Interviewer: What surface does the binder cover on this target, an L-rhamnose mutarotase from an unclassified Pseudoclavibacter?

Designer: A patch of strands, helices and loops, mixing hydrophobic and charged side chains. The structures and outcomes here are model predictions, and experiments might show something different.

Interviewer: The target sequence is: MAGPFCMPGVALPRGAISLAFEYGSYRWSPSSRRDACCSPRGALDATLTMRVALHSEIKPGSIEGYRASHAVVPDEIMAAFDRVGIRSWTIFRSGHRLFHDVICDDWDAAIAALDVDPANARWQEDIGRFVELYRDSDGEEGFSPLELVWDLEVQKRGG

The starting design, a 67-residue minibinder, is: QSYAERVRRLFRVLIRLIRRVGKAEIDIEQDPEDPDWYDVTFYIGGRPIPVFVTRSDLQEFLRELLA

Predicted starting complex, target first:
Amino acid sequence: MAGPFCMPGVALPRGAISLAFEYGSYRWSPSSRRDACCSPRGALDATLTMRVALHSEIKPGSIEGYRASHAVVPDEIMAAFDRVGIRSWTIFRSGHRLFHDVICDDWDAAIAALDVDPANARWQEDIGRFVELYRDSDGEEGFSPLELVWDLEVQKRGG
Amino acid sequence: QSYAERVRRLFRVLIRLIRRVGKAEIDIEQDPEDPDWYDVTFYIGGRPIPVFVTRSDLQEFLRELLA
Repeated sequence: MAGPFCMPGVALPRGAISLAFEYGSYRWSPSSRRDACCSPRGALDATLTMRVALHSEIKPGSIEGYRASHAVVPDEIMAAFDRVGIRSWTIFRSGHRLFHDVICDDWDAAIAALDVDPANARWQEDIGRFVELYRDSDGEEGFSPLELVWDLEVQKRGG
Repeated sequence: QSYAERVRRLFRVLIRLIRRVGKAEIDIEQDPEDPDWYDVTFYIGGRPIPVFVTRSDLQEFLRELLA
């Protein structure tokens, strides 16, 4: 059955509407603005998180600038991280090398969503003054998660 | 890289994620000031992912997801 308005292909509604997709089937429904106090949406977060490690490097002369910019990260960027499913983000420094430890729901989705987020665009422009590059697991330049070699909790669970 | 190109990349990732999880809820609201734009929120595994997108990009996303 078509949604509230259907023209060539998929018609888009003029007001608020929800699409529920479930494995090979879907339905349109009235706005999903029902009270979310009992929403099961948060119930899956703890079982679906993943850990990501990153390696970046600070530009020559920029350690103090980088440190200062992270003394108080703007509220709008913290809100953006929450919206995209980043649960925690810790940064360690060794010389000019930075090592990031991120817990998130889905890294690819989080990064793609941040890439269209205006708060993140402002933040990346601000800190870009201090960051030289990212490196992959082989030490080559590239924005890529580092190889996970071992995880105590995974081994404890028999993984 | 244009905003539209970044949105289309996000949409490719979201389609893969929705198919992997098998369930999603997508709230769609037309922007009251510009009818060609939409505030869309994806709920996949419980976490809301908001994006501001054009009608045509949203239509293409839905066409692909529901194919």

Each step changes the parent, the best design so far. What comes of leucine 10 to phenylalanine in the binder's first helix, with arginine 63 to leucine in its second?

Designer: A predicted loss. Neither the start nor this variant has a reliable placement on the target, so contacts can't explain it.

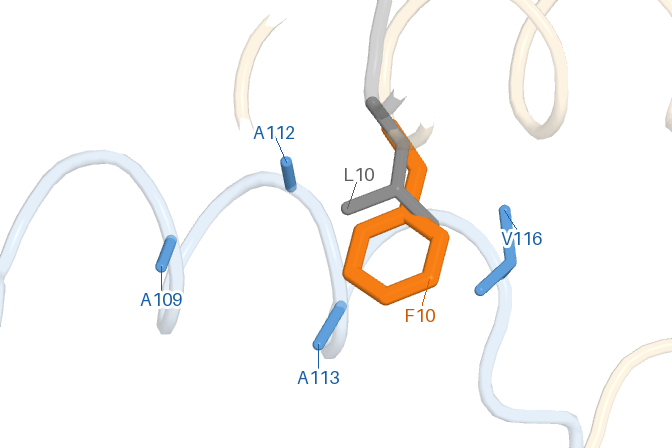
Leucine 10 to phenylalanine near target Ala112 and Ala113, with the old side chain gray, the new one orange and target residues blue. These views use one predicted model apiece and draw its polar contacts as dashes; the text goes by what most predictions agree on, which may be fewer bonds.

Interviewer: And leucine 17 to alanine in the first helix, with arginine 47 to lysine in the third strand?

Designer: The modelled interaction gets weaker. The binding position is still uncertain, and the start remains the parent.

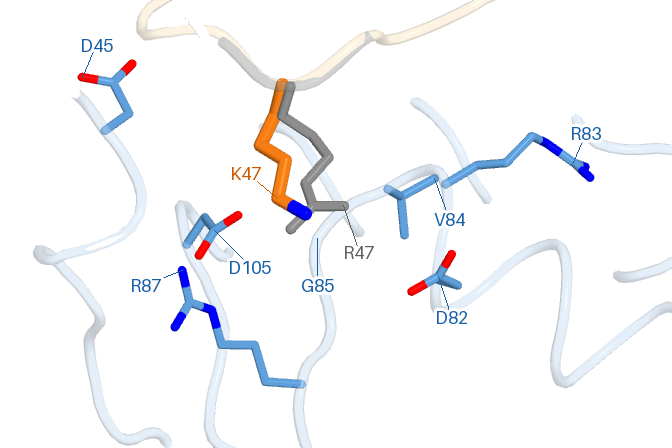
Arginine 47 to lysine, with target Arg83, Val84 and Asp105.

Interviewer: What about lysine 23 to arginine in the first strand, with proline 48 to threonine in the third?

Designer: A large predicted gain, and both changes carry forward. The binder now has a defined position. Its Arg23 forms a salt bridge with target Glu22, while its Thr48 rests against target Arg83, their backbones hydrogen bonded. Proline lacks an amide hydrogen, so replacing it may help that pairing, though neither change is tested alone.

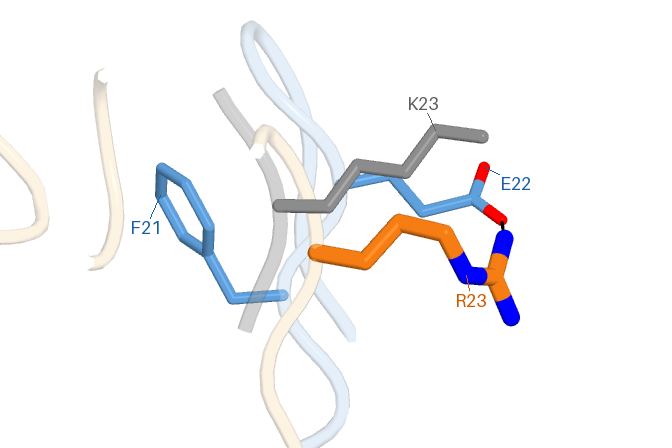
Lysine 23 to arginine, with target Phe21 and Glu22.

Interviewer: Next, leucine 10 to glutamate, with glutamate 29 to lysine in the first strand?

Designer: That is predicted to be strongly deleterious, and the placement becomes unreliable. The parent's Leu10 lies against target Ala112 and Ala113, and its Glu29 against target Ala16. Alanine methyl groups offer a charge no partner, which may count against Glu10.

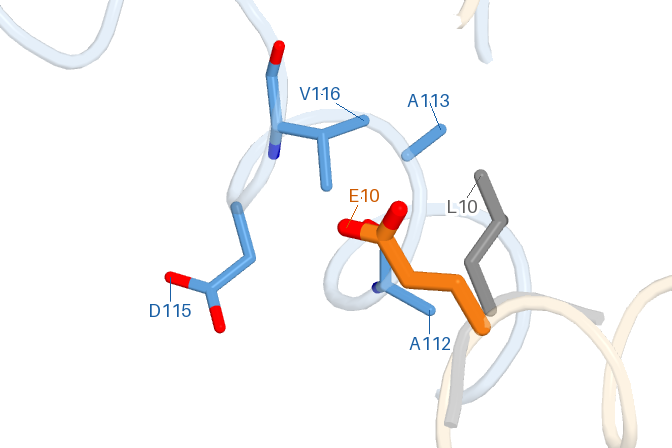
Leucine 10 to glutamate, overlaid on the parent's pose, with target Ala112 and Ala113.

Interviewer: How about tyrosine 3 to aspartate in the first helix, with arginine 63 to lysine?

Designer: A large predicted loss, again without a clear binding position. The parent's Tyr3 covers target Val116, whereas its Arg63 has no lasting contact. Trading that ring for a short acid seems the likelier cause.

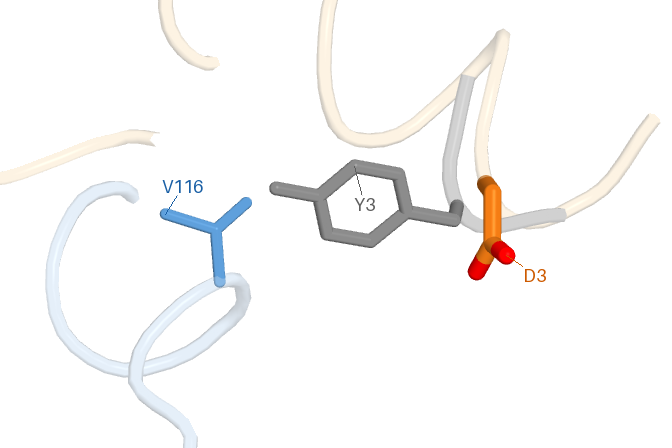
Tyrosine 3 to aspartate, overlaid on the parent's pose, with target Val116.

Interviewer: And glutamate 33 to arginine in a loop, with arginine 63 to glutamate?

Designer: The pair is computed to be favorable and is kept. Binder position 33 has no stable target contact either way, and Glu63 only grazes target Pro8, so the contacts leave this unexplained.

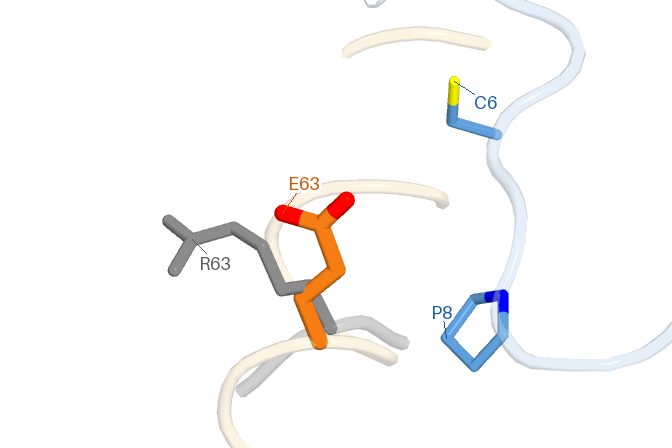
Arginine 63 to glutamate, with target Cys6 and Pro8.

Interviewer: What of valine 13 to isoleucine in the first helix, with arginine 47 to methionine?

Designer: The modelled interaction gets much stronger, giving a new parent. Binder Ile13 keeps valine's contact with target Ala109 and also reaches Asp108. Where binder Arg47 meets target Leu44, Met47 lies against target Val84, Asp105 and Asp106.

Elsewhere, binder Leu17 gains target Asp106, binder Val21 gains target Leu48, and the backbone of binder Gly46 hydrogen bonds to target Arg87, although Thr48 stops packing against target Arg83. Together, the two hydrophobic side chains seem to seat the binder more closely.

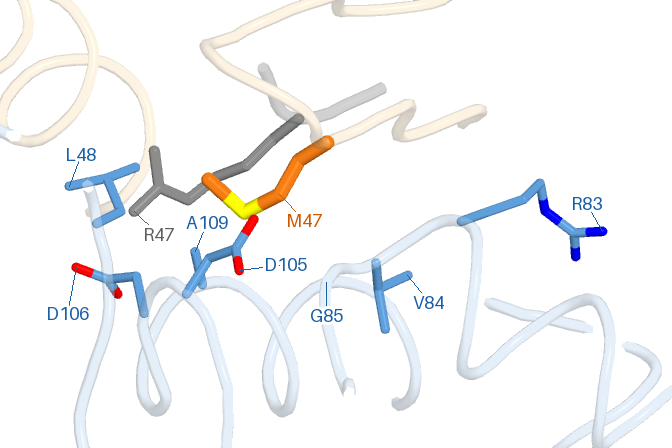
Arginine 47 to methionine, with target Val84, Asp105 and Asp106.

Interviewer: Now leucine 10 to asparagine, with isoleucine 28 to valine in the first strand?

Designer: This is computed to be highly unfavorable, leaving no dependable placement. The parent's Ile28 pairs backbones with target Ile17 and leans on target Trp28. Valine has less reach, and polar Asn10 probably suits the target's alanines poorly. Either could matter.

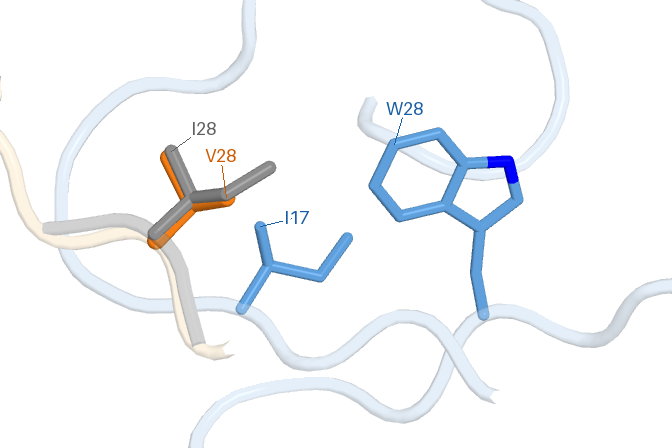
Isoleucine 28 to valine, overlaid on the parent's pose, with target Ile17 and Trp28.

Interviewer: And isoleucine 13 to threonine, with isoleucine 28 to glycine?

Designer: A predicted loss. Binder Thr13 still meets target Asp108 and Ala109. Gly28 keeps the backbone bond to target Ile17 but loses target Trp28. Binder Gln30 and Tyr38 gain contacts, while Glu29, Gly46 and Leu66 lose some. Since the binder stays placed even with glycine here, Asn10 looks the likelier problem in the previous step.

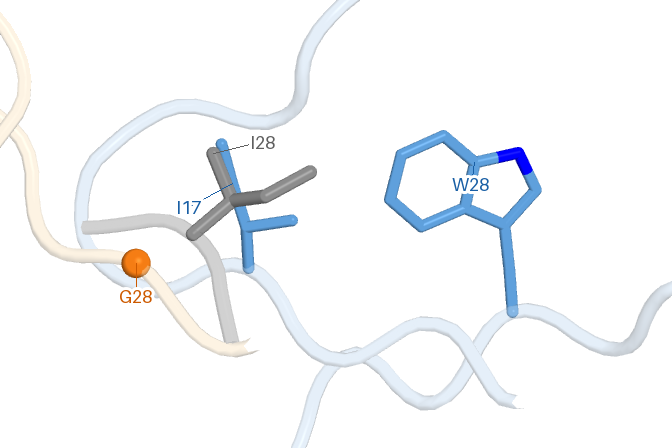
Isoleucine 28 to glycine, with target Ile17 and Trp28.

Interviewer: What about arginine 20 to glutamine in the first helix, with glutamate 25 to histidine in the first strand?

Designer: Those are predicted to be neutral, so the parent stays. Binder Arg20's salt bridge to target Asp106 disappears, as do Gln59's contacts with target Val10. His25, like the glutamate, only brushes the target around Leu19. The bridge appears dispensable in this pairing.

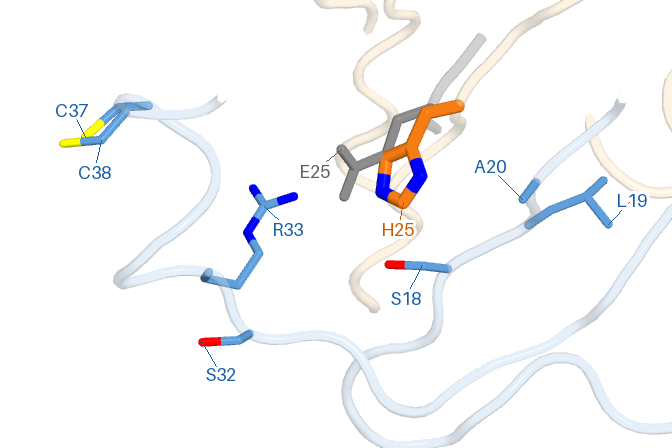
Glutamate 25 to histidine, with target Ser18, Leu19 and Ala20.

Interviewer: Then isoleucine 18 to aspartate in the first helix, with leucine 66 to asparagine in the second?

Designer: The modelled interaction gets far weaker. Binder Asp18 gains a salt bridge to target Arg33 but gives up isoleucine's contact with target Phe21. Asn66 skims target Trp28, where leucine covers target Leu19 and Tyr26. Binder Val21, Arg23 and Gln30 also lose contacts. The bridge apparently can't repay the lost hydrophobic packing.

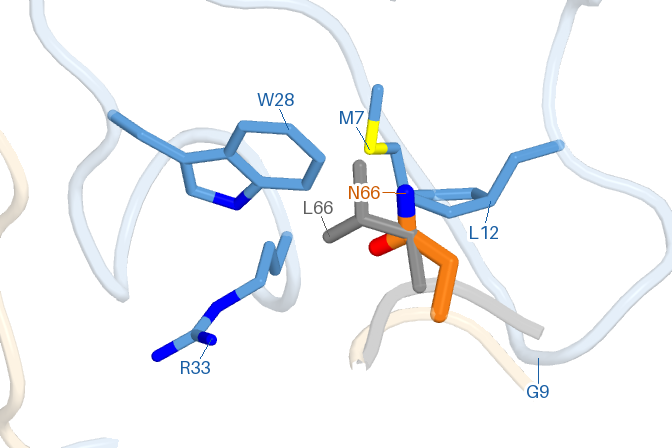
Leucine 66 to asparagine, with the parent overlaid on the new pose, near target Leu12 and Trp28.

Interviewer: And leucine 10 to isoleucine, with glutamate 25 to glutamine?

Designer: A large predicted loss. Binder Ile10 still meets target Ala112 and Ala113, and Gln25 settles against target Arg34. However, binder Val51 loses its packing with target Val116, and Gln59 with target Val10. Isoleucine's branch near the backbone may shift the helix, but the cause is uncertain.

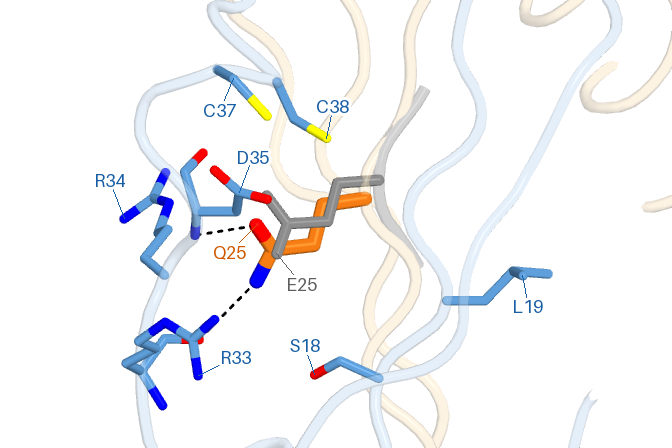
Glutamate 25 to glutamine, with target Leu19, Arg33 and Arg34.

Interviewer: How do glutamate 25 to arginine and glutamate 63 to arginine fare?

Designer: The predicted interaction is about the same, and neither is kept. Binder Arg25 hydrogen bonds to the backbone of target Ser32. Arg63 grazes target Val10, whereas the parent's Glu63 now rests on target Gly9. Binder Val21 and Gln30 lose contacts. Both changed positions seem tolerant of charge reversal.

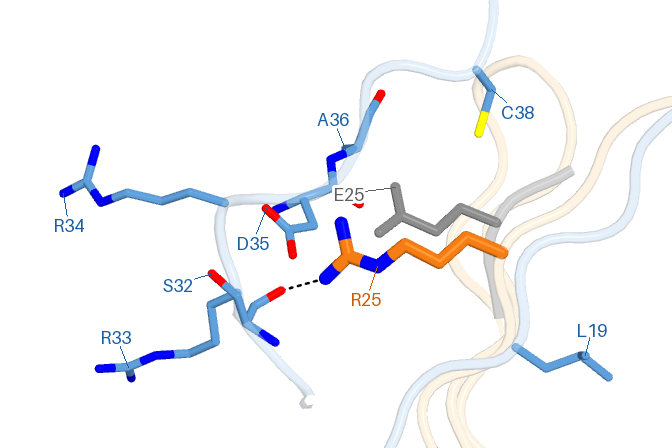
Glutamate 25 to arginine, with target Ser32 and Arg33.

Interviewer: What about arginine 23 to lysine, with glutamine 59 to leucine in the second helix?

Designer: Neither a predicted gain nor a loss, so the parent stands. Binder Lys23 lies against target Glu22 and Tyr23 without the salt bridge. Leu59 trades glutamine's hydrogen bond and packing at target Val10 for contact with target Leu12. This hints that Thr48 matters more than Arg23 in the earlier gain.

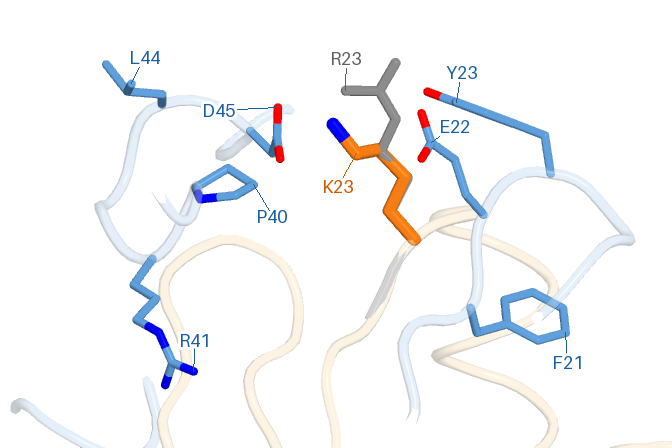
Arginine 23 to lysine, with target Glu22 and Tyr23.

Interviewer: And valine 21 to arginine in the first helix, with glutamate 63 to serine?

Designer: Predicted to be neutral, and not carried forward. Binder Val21 nestles against target Leu44 and Leu48, while arginine only skims nearby residues, including target Asp105 and Asp106. Ser63 hydrogen bonds to the backbone of target Val10, which binder Gln59 no longer packs against. These differences may offset each other.

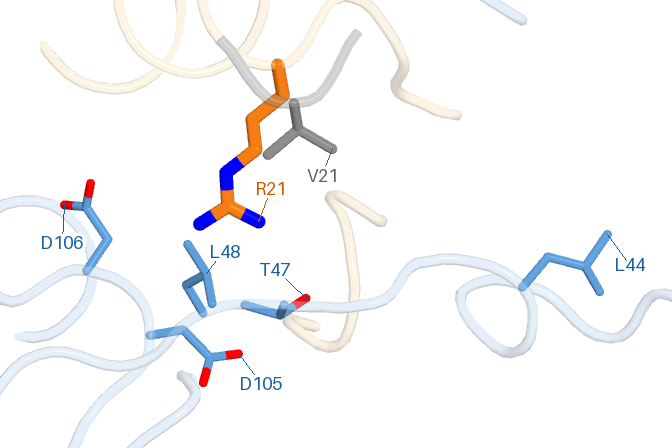
Valine 21 to arginine, with target Leu44, Leu48, Asp105 and Asp106.

Interviewer: Next, methionine 47 to lysine, with leucine 66 to methionine?

Designer: The pair is computed to be unfavorable. Binder Lys47 keeps target Val84 and forms a salt bridge with Asp105, but loses Asp106. Met66 keeps target Tyr26 and swaps Leu19 for Trp28. Binder Thr48 regains packing on target Arg83, while Leu17, Val21 and Gln30 lose contacts. Fit may matter more here than opposite charges.

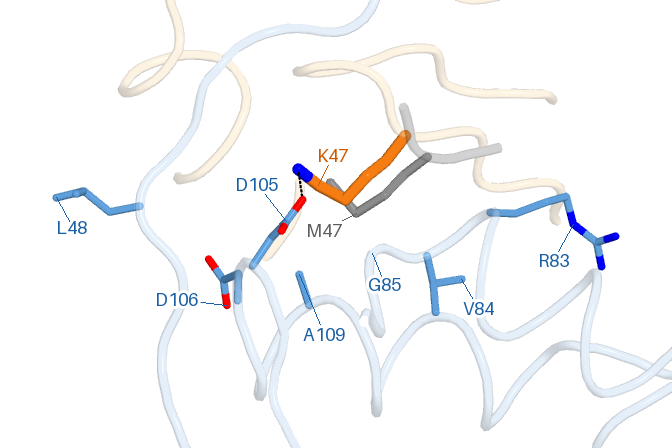
Methionine 47 to lysine, with target Val84, Asp105 and Asp106.

Interviewer: What of arginine 23 to leucine, with methionine 47 to phenylalanine?

Designer: Predicted to be severely deleterious. Binder Leu23 touches target Glu22 and Tyr23 without a salt bridge, much as lysine does. Phe47 keeps target Val84 and Asp105 but loses Asp106. Binder Thr48 packs on target Arg83 again, and the contacts that Leu17, Val21 and Gly46 gain in the methionine step vanish. A rigid ring may fit worse than a flexible chain, though Leu23 could contribute.

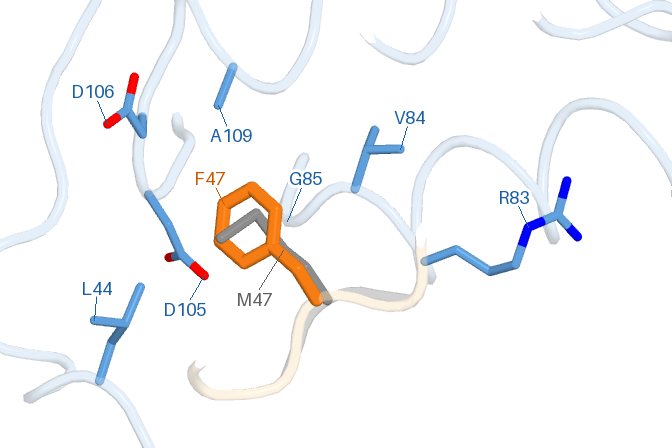
Methionine 47 to phenylalanine, with target Val84, Asp105 and Asp106.

Interviewer: And leucine 17 to phenylalanine, with aspartate 27 to serine in the first strand?

Designer: The modelled interaction gets weaker. Binder Phe17 keeps target Asp106 and adds Ala109, but Ser27 lacks aspartate's hydrogen bond to target Ser18. Binder Val21 loses some packing, and Gln30 and Gly46 lose backbone hydrogen bonds. The ring's bulk or the missing bond to Ser18 could be responsible.

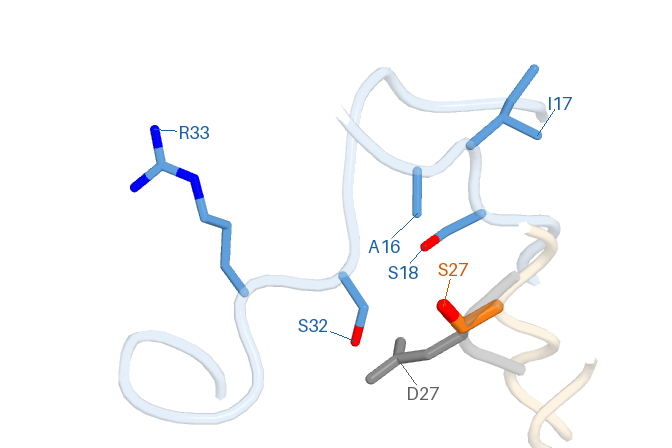
Aspartate 27 to serine, with target Ile17 and Ser18.

Interviewer: Which design comes out best overall?

Designer: The parent from step seven, carrying Ile13, Arg23, Arg33, Met47, Thr48 and Glu63. It has a confidently modelled interface and a large predicted gain over the start. Its sequence is: QSYAERVRRLFRILIRLIRRVGRAEIDIEQDPRDPDWYDVTFYIGGMTIPVFVTRSDLQEFLEELLA

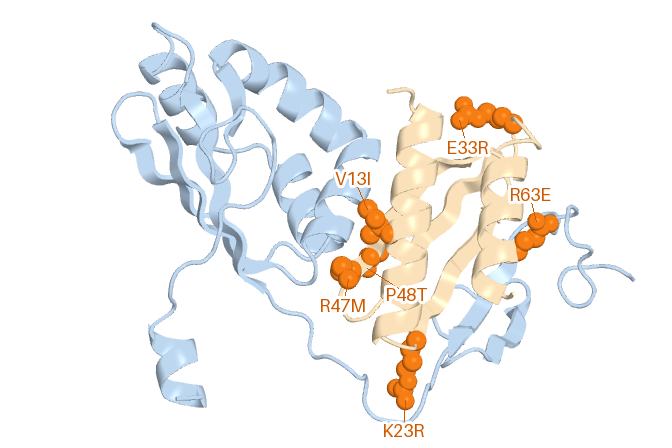
The final complex, with the target pale blue, the binder pale orange and side chains that differ from the start as orange spheres.

Interviewer: So what does this target want from a binder?

Designer: The predictions favor backbone pairing supported by well-fitted hydrophobic side chains, although paired changes leave individual credit uncertain. Binder Gly22, Ala24, Ile26, Ile28 and Gln30 hydrogen bond along the target backbone from Tyr23 to Gly15, with Asp27 reaching target Ser18. Binder Thr48 pairs with target Arg83.

Against the target helix from Asp108 to Val116, they favor aromatic Tyr3, Leu10 and Ile13. Binder Ile18, Ile28 and Leu66 supply aliphatic cover for the target's Phe21, Trp28, Leu19 and Tyr26, and slender, uncharged Met47 suits target Val84, Asp105 and Asp106. Binder positions 20, 21, 59 and 63 look more forgiving.

The predictions argue against replacing Leu10, even with isoleucine, against short polar residues at binder positions 3, 18 and 66, against a ring or positive charge at 47, and against giving up hydrophobic packing for a salt bridge.